The target is a C40 family peptidase from Bacteroidota: MLNHRLLTFLESWYGTRYRYGGIDSTGIDCSAFVQSFLVTLYGVMLPRTSQEQFTQCRKIKKSALQEGDLVFFRTQRKKAVSHVGVYLRNNKFAHASTSSGVMISDLDESYYSARFAGAGRYRMENESSR

The starting binder is a nanobody (VHH) of 114 residues: QVQLVESGGGLVQVGGSLRLSCVVSGSITRLLLIGWYRQAPGKRREMVADILGNSPPDYAGSVKGRFTISRDNAKKTSYLQMNNVKPEDTGVYYCRLAGVGDYWGQGTQVTVSS

A model of the two together, with the target as the first chain:
């Protein structure tokens, strides 16, 4: 069951438009949204870009995803990670999409499934249980 | 101001079907989560099904394939279609709307009899 703090955070951001390099409610990019999510809910600070976030995270298997883990994508033909979101539960993740702004998507949707680059963890285990 | 009223509960035979409704009254802005939960005697309240944002519904493993959550935004109503019910589905069913606010209904009893 998703807790109220998490739902309140998500609703406050939901639909916020995407802006490359954006960092606030007037426009936010994917890695900045993830930064805001983790610092606000878990007190965890992240690197600024999705590639740095991917490079520096503890790599985890997709099957081991928990709330607050990061999910990374390659949305271009390059090998570099170009998109990131925060895993919630049941294959759902929150992210700032370029087309729809901040939203919740499903890892099993063909677009994201085909582009999945990896998963990573920054938060310590048991942080959500407090 | 915001009230949720469940209806459609009652007695149902094993293998039968029941449709629960949750009507919302009052002023509501955006709410991110629409859900159904249940509590059996002596057990904790558990999630049955929910819709988060515009994503596909989620279901508890015990009801997947048998229950369907849906909503009608024009009627401010969410539904839980319960098919092929089992004795384990007996309990009080609550609807929930959550986001900035966190609202619960009073509950409706579902009793599955053999």
């Amino acid at each position: 069951m998703l807790n109220h703090r998490l739902l309140t955070f998500l609703e406050s951001w939901y639909g916020t438009r995407y802006r490359y390099g954006g960092i606030d409610s007037t426009g936010i990019d994917c890695s900045a949204f993830v930064q805001s999510f983790l610092v606000t809910l878990y007190g965890v600070m992240l690197p600024r870009t999705s590639q740095e976030q991917f490079t520096q995270c503890r790599k985890i298997k997709k099957s081991a995803l928990q709330e607050g883990d990061l999910v990374f994508f390659r949305t271009q033909r390059k090998k570099a990670v170009s998109h990131v979101g925060v895993y919630l539960r049941n294959n759902k993740f929150a992210h700032a999409s370029t087309s729809s702004g901040v939203m919740i998507s499903d890892l099993d949707e063909s677009y994201y499934s085909a582009r999945f680059a990896g998963a990573g963890r920054y938060r310590m285990e048991n942080e959500s249980s407090r | 101001q915001v009230q949720l009223v469940e209806s459609g509960g009652g007695l149902v035979q094993v293998g039968g079907s029941l449709r629960l409704s949750c009507v919302v009254s009052g002023s509501i802005t955006r709410l991110l989560l629409i859900g159904w939960y249940r509590q059996a005697p002596g057990k904790r309240r558990e999630m049955v099904a929910d819709i988060l944002g515009n994503s596909p519904p989620d279901y508890a493993g015990s009801v997947k394939g048998r229950f369907t959550i849906s909503r009608d935004n024009a009627k401010k109503t969410s539904y839980l279609q319960m098919n092929n019910v089992k004795p384990e589905d007996t309990g009080v069913y609550y609807c929930r709307l959550a986001g900035v606010g966190d609202y619960w209904g009073q509950g409706t009893q579902v009793t599955v009899s053999s």

Residues are numbered sequentially along each chain, not by an antibody scheme. All structures and outcomes here are computed from models of the interface, and none is measured.

The site includes the target's N-terminal M1 and L2, helical residues H4, L7, T8, L10 and E11, and loop residue Y14. Strands contribute L88, R89, K92, I104 and D106, with N90 in a loop.

At the start, the binder's CDR1 lays L32 and L33 against the helical part, where CDR3 also makes backbone hydrogen bonds. CDR2 sets L52 against target L2 and I104, while its D50 and D58 meet the target's positive charges. Framework residue Y37 rests on target M1. Each design below edits the parent sequence, meaning the best one so far.

## Design 1: N54D and V100D

Binder N54, in CDR2, only grazes target Y14. V100, in CDR3, lies against target E11 and makes backbone hydrogen bonds to target H4 and E11. With both changed to aspartate, predicted affinity increases, and the pair is carried forward.

The new residues do not explain the gain: D54 has no stable partner, and D100 puts a negative charge near target E11. Elsewhere, binder R30 settles against target Y14 and binder D102 hydrogen-bonds to target H4, while binder G99 loses its bond to target T8. This design cannot separate the two edits.

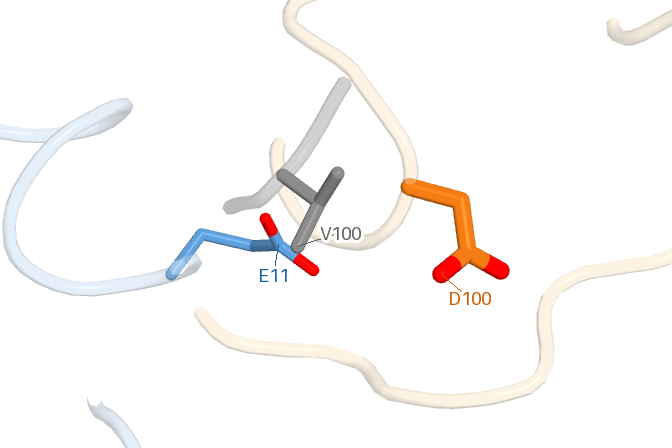
V100D near target E11, with the old binder laid onto the new pose, the old side chain in gray, the new one in orange and the target residue in blue. Throughout, dashed lines are the polar contacts of just the one model drawn; the discussion ignores those that don't recur across predictions.

## Design 2: D102N

In CDR3, D102 contacts and hydrogen-bonds to target H4. Asparagine keeps its shape but removes its charge. The calculation disfavors the edit, so D102 stays.

N102 still touches target H4, but the hydrogen bond is gone, as is one from binder R96 to the backbone of target L2. A carboxylate is probably the better partner for the histidine in this pose.

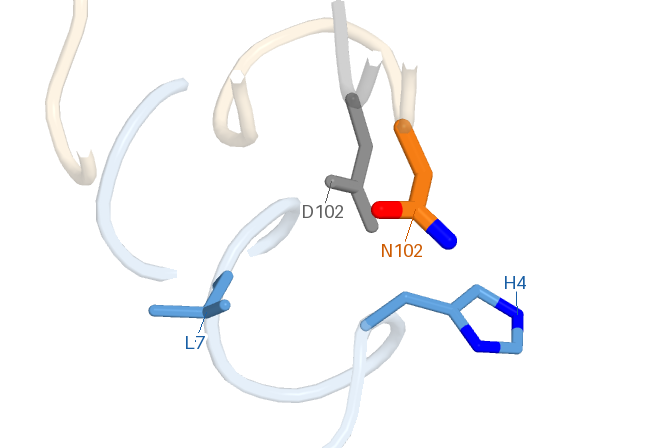
D102N with target H4 and L7.

## Design 3: G99A

This edit adds a methyl group to a CDR3 glycine that lightly touches target E11. It is predicted to be advantageous and joins the parent sequence.

A99 only brushes target L7, T8 and E11. However, binder R30 gains a salt bridge to target E11, and binder D54 now hydrogen-bonds to target Y14 through both backbone and side chain, although D102 loses its bond to target H4. Alanine restricts the backbone more than glycine does, so it may help by adjusting how the binder sits.

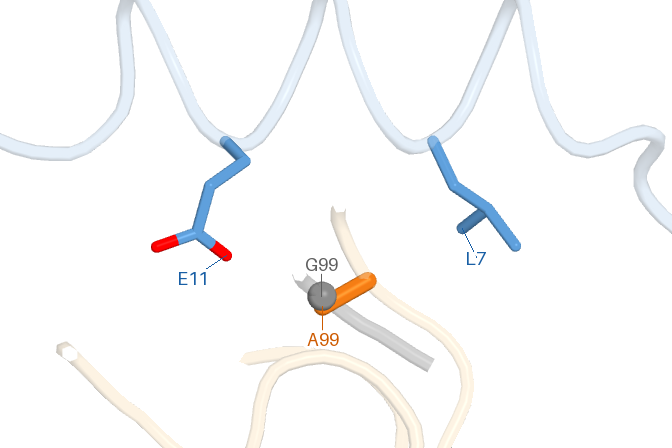
G99A with target L7 and E11, the old binder laid onto the new pose.

## Design 4: R30K

R30, in CDR1, rests on target E11 and Y14 and forms a salt bridge with the former. Lysine preserves the positive charge. Predicted affinity decreases, and the parent sequence keeps R30.

K30 makes only a hydrogen bond to the backbone of target E11, and binder D54 loses its side-chain bond to target Y14. Arginine's broad, flat guanidinium group likely offers packing that lysine cannot.

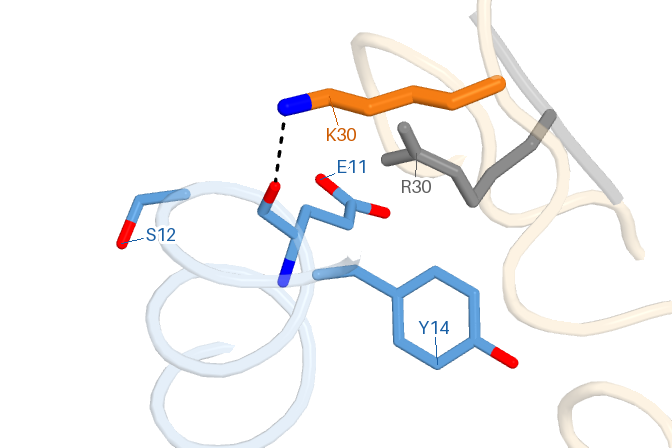
R30K with target E11, S12 and Y14.

## Design 5: S55N and D58N

In CDR2, S55 lies against target K92 and I104. D58 forms salt bridges with target R89 and K92 and a hydrogen bond with target N90. The design with asparagine at both positions is inferior by the score and is set aside.

N55 gains a hydrogen bond to the backbone of target I104, but N58 retains only its packing against target N90. Losing the salt bridges is a plausible cause, though neither edit is tested alone.

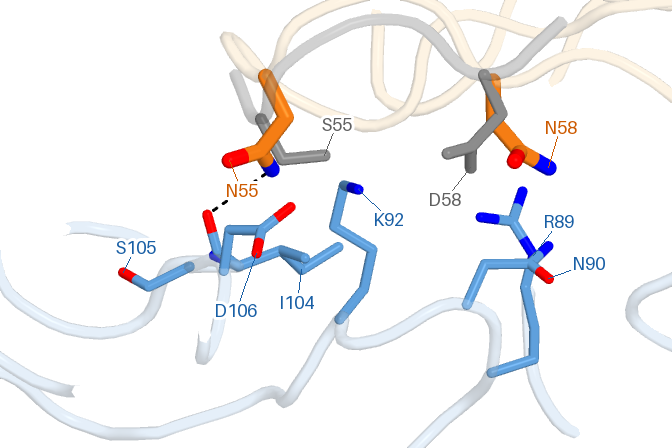
S55N and D58N with target R89, N90, K92, I104, S105 and D106.

## Design 6: D54N

Binder D54, now hydrogen-bonded to target Y14, returns to its original asparagine. The reversal is predicted to be damaging, so D54 remains.

N54 scarcely reaches target Y14, and binder R30 loses its salt bridge to target E11. This isolates one edit from Design 1: in the present parent sequence, aspartate at 54 contributes in its own right, probably by securing the contact with the tyrosine.

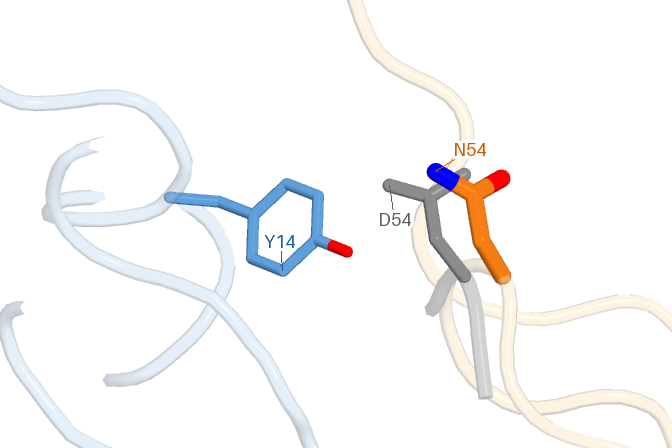
D54N beside target Y14.

## Design 7: G53D

G53, in CDR2, makes only glancing contact with target Y14 and I104. When it becomes aspartate, predicted affinity decreases sharply, and the edit is dropped.

D53 touches the same residues just as lightly, while its neighbor D54 loses its hydrogen bonds to target Y14. The loop may need a backbone shape that glycine adopts easily, or may have little room for a side chain.

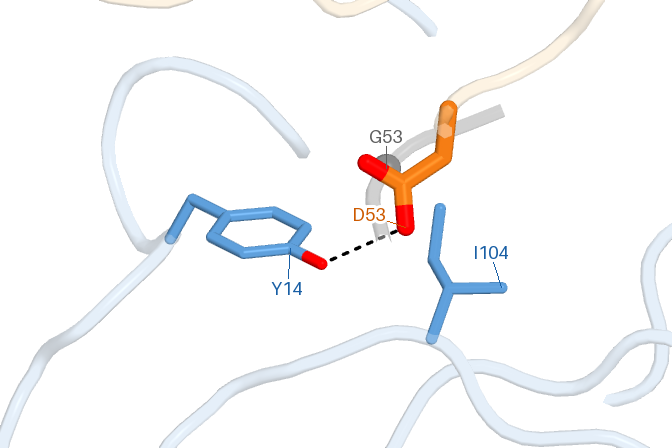
G53D with target Y14 and I104.

## Design 8: A99D and D100V

These edits move the CDR3 aspartate one position earlier and restore the original valine. In the parent sequence, A99 skims target L7, T8 and E11, and D100 skims target T8. The pair is disfavored by the calculation and is not kept.

V100 regains its contact with target E11 and its backbone bond to target H4. D99, however, presses a negative charge against target E11. Repulsion may contribute, but D100 also sits near that glutamate in the favored Design 1, so neither edit can be singled out.

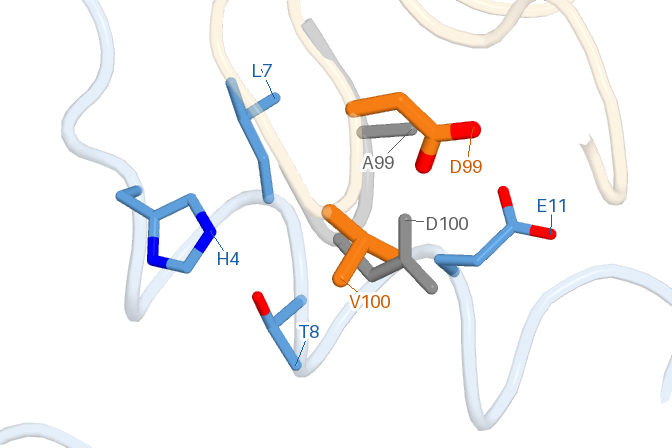
A99D and D100V with target H4, L7, T8 and E11.

## Design 9: D54Q

Glutamine, longer and neutral, replaces the binder aspartate that bonds to target Y14 through backbone and side chain. The result is far inferior by the score, and D54 stays.

Q54 still hydrogen-bonds to target Y14, but the backbone bond disappears, along with the salt bridge from binder R30 to target E11. Together with D54N, this suggests that the charge matters and that extra length adds a further cost.

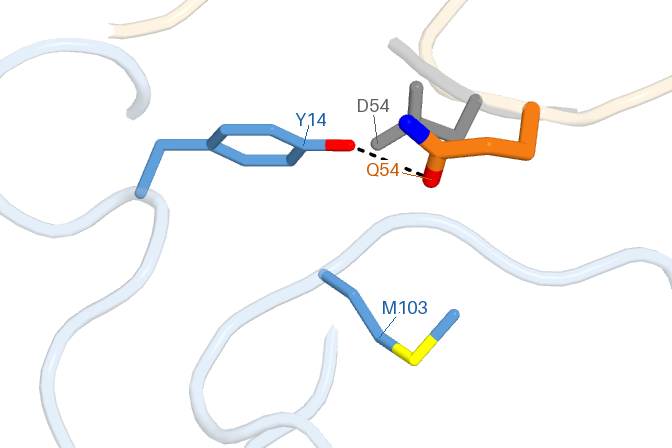
D54Q with target Y14 and M103.

## Design 10: D50E

D50, in CDR2, forms a salt bridge with target R89. Glutamate extends the same charge by one methylene group. Predicted affinity decreases, leaving the parent sequence unchanged.

E50 keeps the bridge, but binder R30 loses its hold on target E11 and binder S55 leaves target I104. Some new CDR3 contacts appear. Fitting the longer side chain probably shifts the binder, at a cost these contacts do not repay.

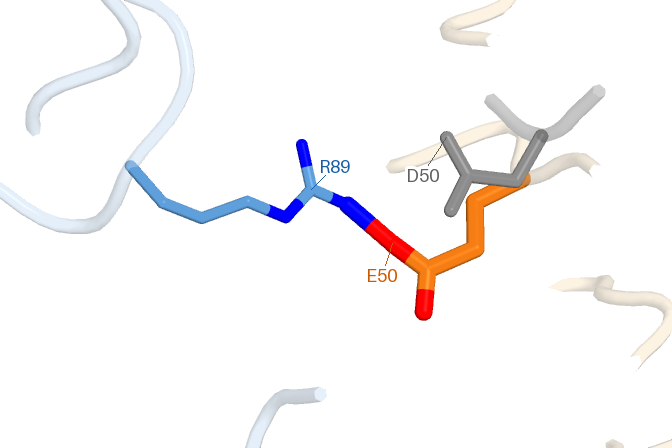
D50E beside target R89.

## Design 11: L52R

Binder L52 nestles against the hydrophobic target residues L2 and I104. Replacing it with long, positively charged arginine is predicted to be severely damaging, and the edit is discarded.

The complex cannot be modelled reliably, so there are no new contacts to interpret. A likely reason is that a charged group is poorly suited to this nonpolar patch.

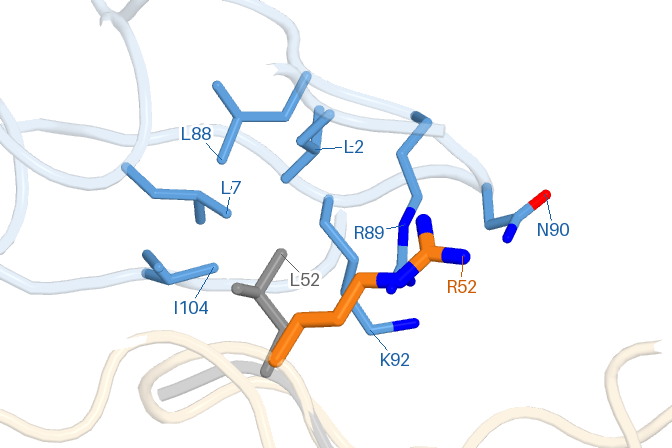
L52R laid onto the parent sequence's pose, among target L2, L7, L88, R89, N90, K92 and I104.

## Design 12: L52D

The same leucine, in contact with target L2 and I104, now becomes a short, negatively charged aspartate. The calculation strongly disfavors it, so L52 is retained.

Again no dependable binding pose emerges. Since both signs of charge fare badly, the loss of hydrophobic packing is the simplest shared explanation.

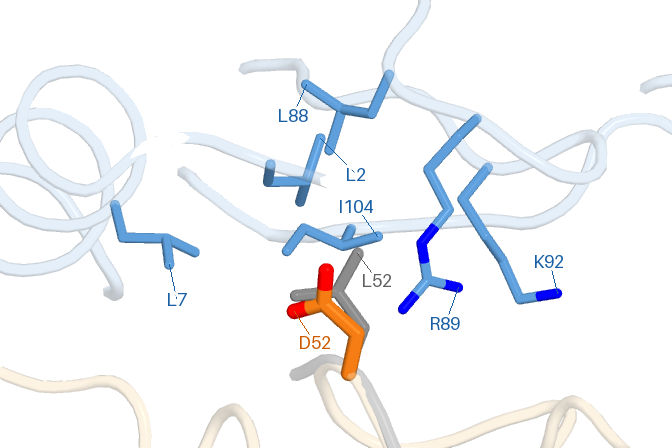
L52D laid onto the parent sequence's pose, among target L2, L7, L88, R89, K92 and I104.

## Design 13: G101M

G101, in CDR3, has no consistent contact with the target. With methionine in its place, the design is superior by the score and becomes the parent sequence.

M101 only grazes target H4, but binder A99 gains a backbone hydrogen bond to that histidine and binder D102 now rests against it. Binder L32 loses contact with target L7. As with G99A, the benefit may come from reshaping the loop more than from the new side chain's own contacts.

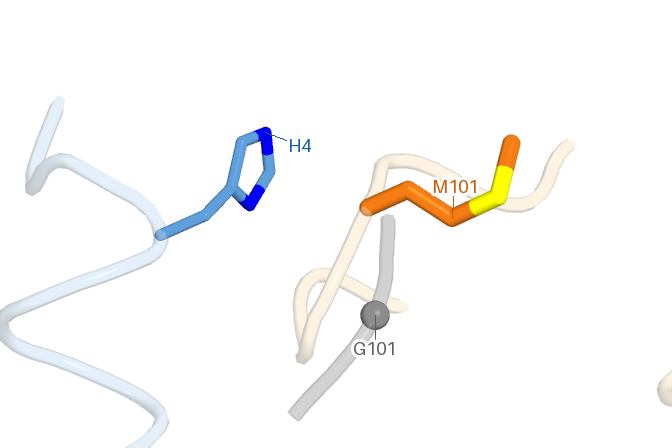
G101M beside target H4.

## Design 14: G53N

Neutral asparagine replaces binder G53, which still sits just within reach of target Y14 and I104. Predicted affinity decreases steeply, and the glycine stays.

N53 does lie against target Y14, but binder R30 and L32 both lose that tyrosine, and L32 also loses target L10. The added side chain seems to displace CDR1. Because aspartate and asparagine are both costly here, bulk or backbone shape is a likelier cause than charge.

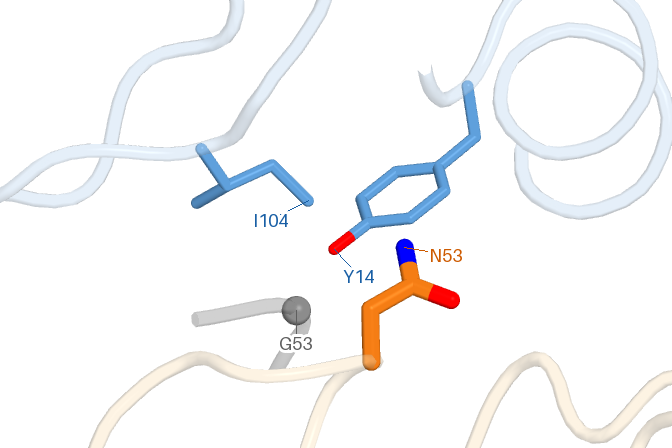
G53N with target Y14 and I104.

## Design 15: L52N and D58Q

Binder L52 now contacts target L2, K92 and I104, while D58 pairs with target R89 and K92 and hydrogen-bonds to target N90. Turning both into neutral amides is predicted to be highly damaging, and neither edit is kept.

The binder's placement is too uncertain to read contacts from. The edits presumably remove hydrophobic packing and salt bridges together, and their shares of the loss are unknown.

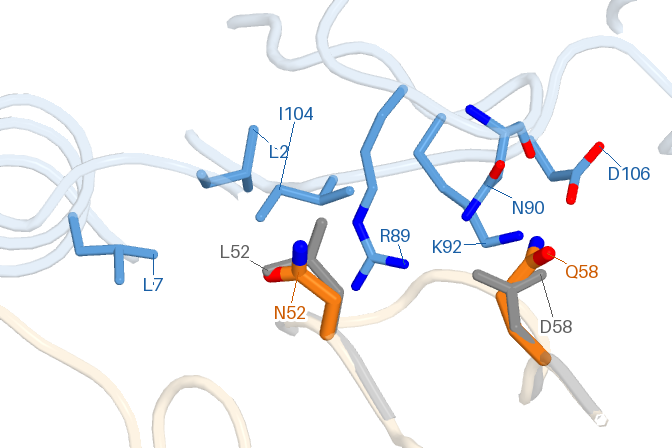
L52N and D58Q laid onto the parent sequence's pose, with target L2, L7, R89, N90, K92, I104 and D106.

## Design 16: P56D

P56, in CDR2, makes a backbone hydrogen bond to target K92 and leans on target D106. Aspartate here is predicted to be tolerated, with essentially no change, so the parent sequence keeps P56.

D56 preserves both contacts and adds a backbone bond to target D106, but also brings like charges together. Binder Y37 loses contact with target M1. These gains and costs may roughly cancel.

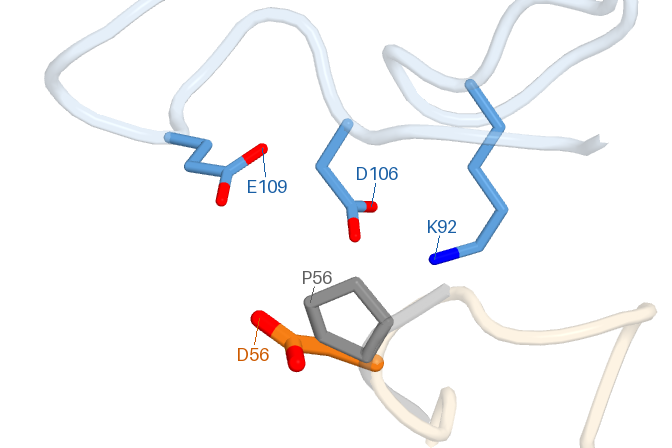
P56D with target K92, D106 and E109.

## The resulting binder

Design 13 is the best overall. It carries N54D, G99A, V100D and G101M, is far superior to the start by the score, and has a confidently predicted interface.

Its sequence is: QVQLVESGGGLVQVGGSLRLSCVVSGSITRLLLIGWYRQAPGKRREMVADILGDSPPDYAGSVKGRFTISRDNAKKTSYLQMNNVKPEDTGVYYCRLAADMDYWGQGTQVTVSS

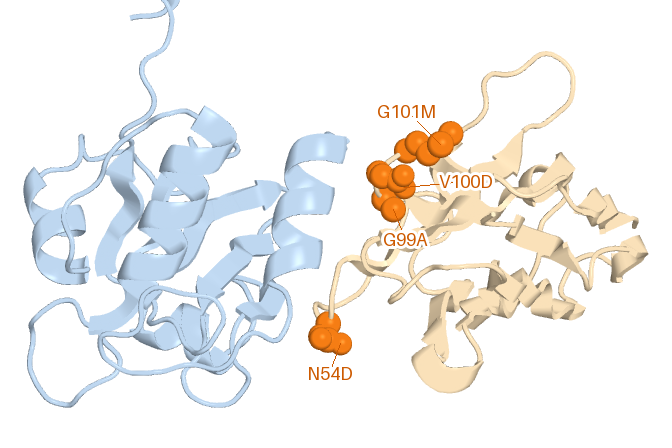
The whole final complex, with the target in pale blue, the binder in pale orange and the side chains changed by N54D, G99A, V100D and G101M as orange spheres.

The predictions favor a binder anchored by CDR2. They prefer hydrophobic L52 against target L2 and I104, glycine at 53, and aspartate at 54 to bond with target Y14. Short acidic side chains suit the target's basic patch, with binder D50 meeting R89 and binder D58 meeting R89 and K92, although position 58 is never edited alone. Position 56 accepts either proline or aspartate.

In CDR1, the favored design rests R30 on target Y14 and covers the helical surface with L32 and L33, both untested by edits. In CDR3, the calculation prefers alanine at 99 and methionine at 101 to glycine, and aspartate to asparagine at 102, beside target H4. D100 is carried along without separate evidence of benefit.

The predictions argue most strongly against a charge at binder position 52, an added side chain at 53 and glutamine at 54. They also disfavor the seemingly conservative R30K, D50E, D54N and D102N, which suggests that these positions need both the charge and the shape of their side chains preserved.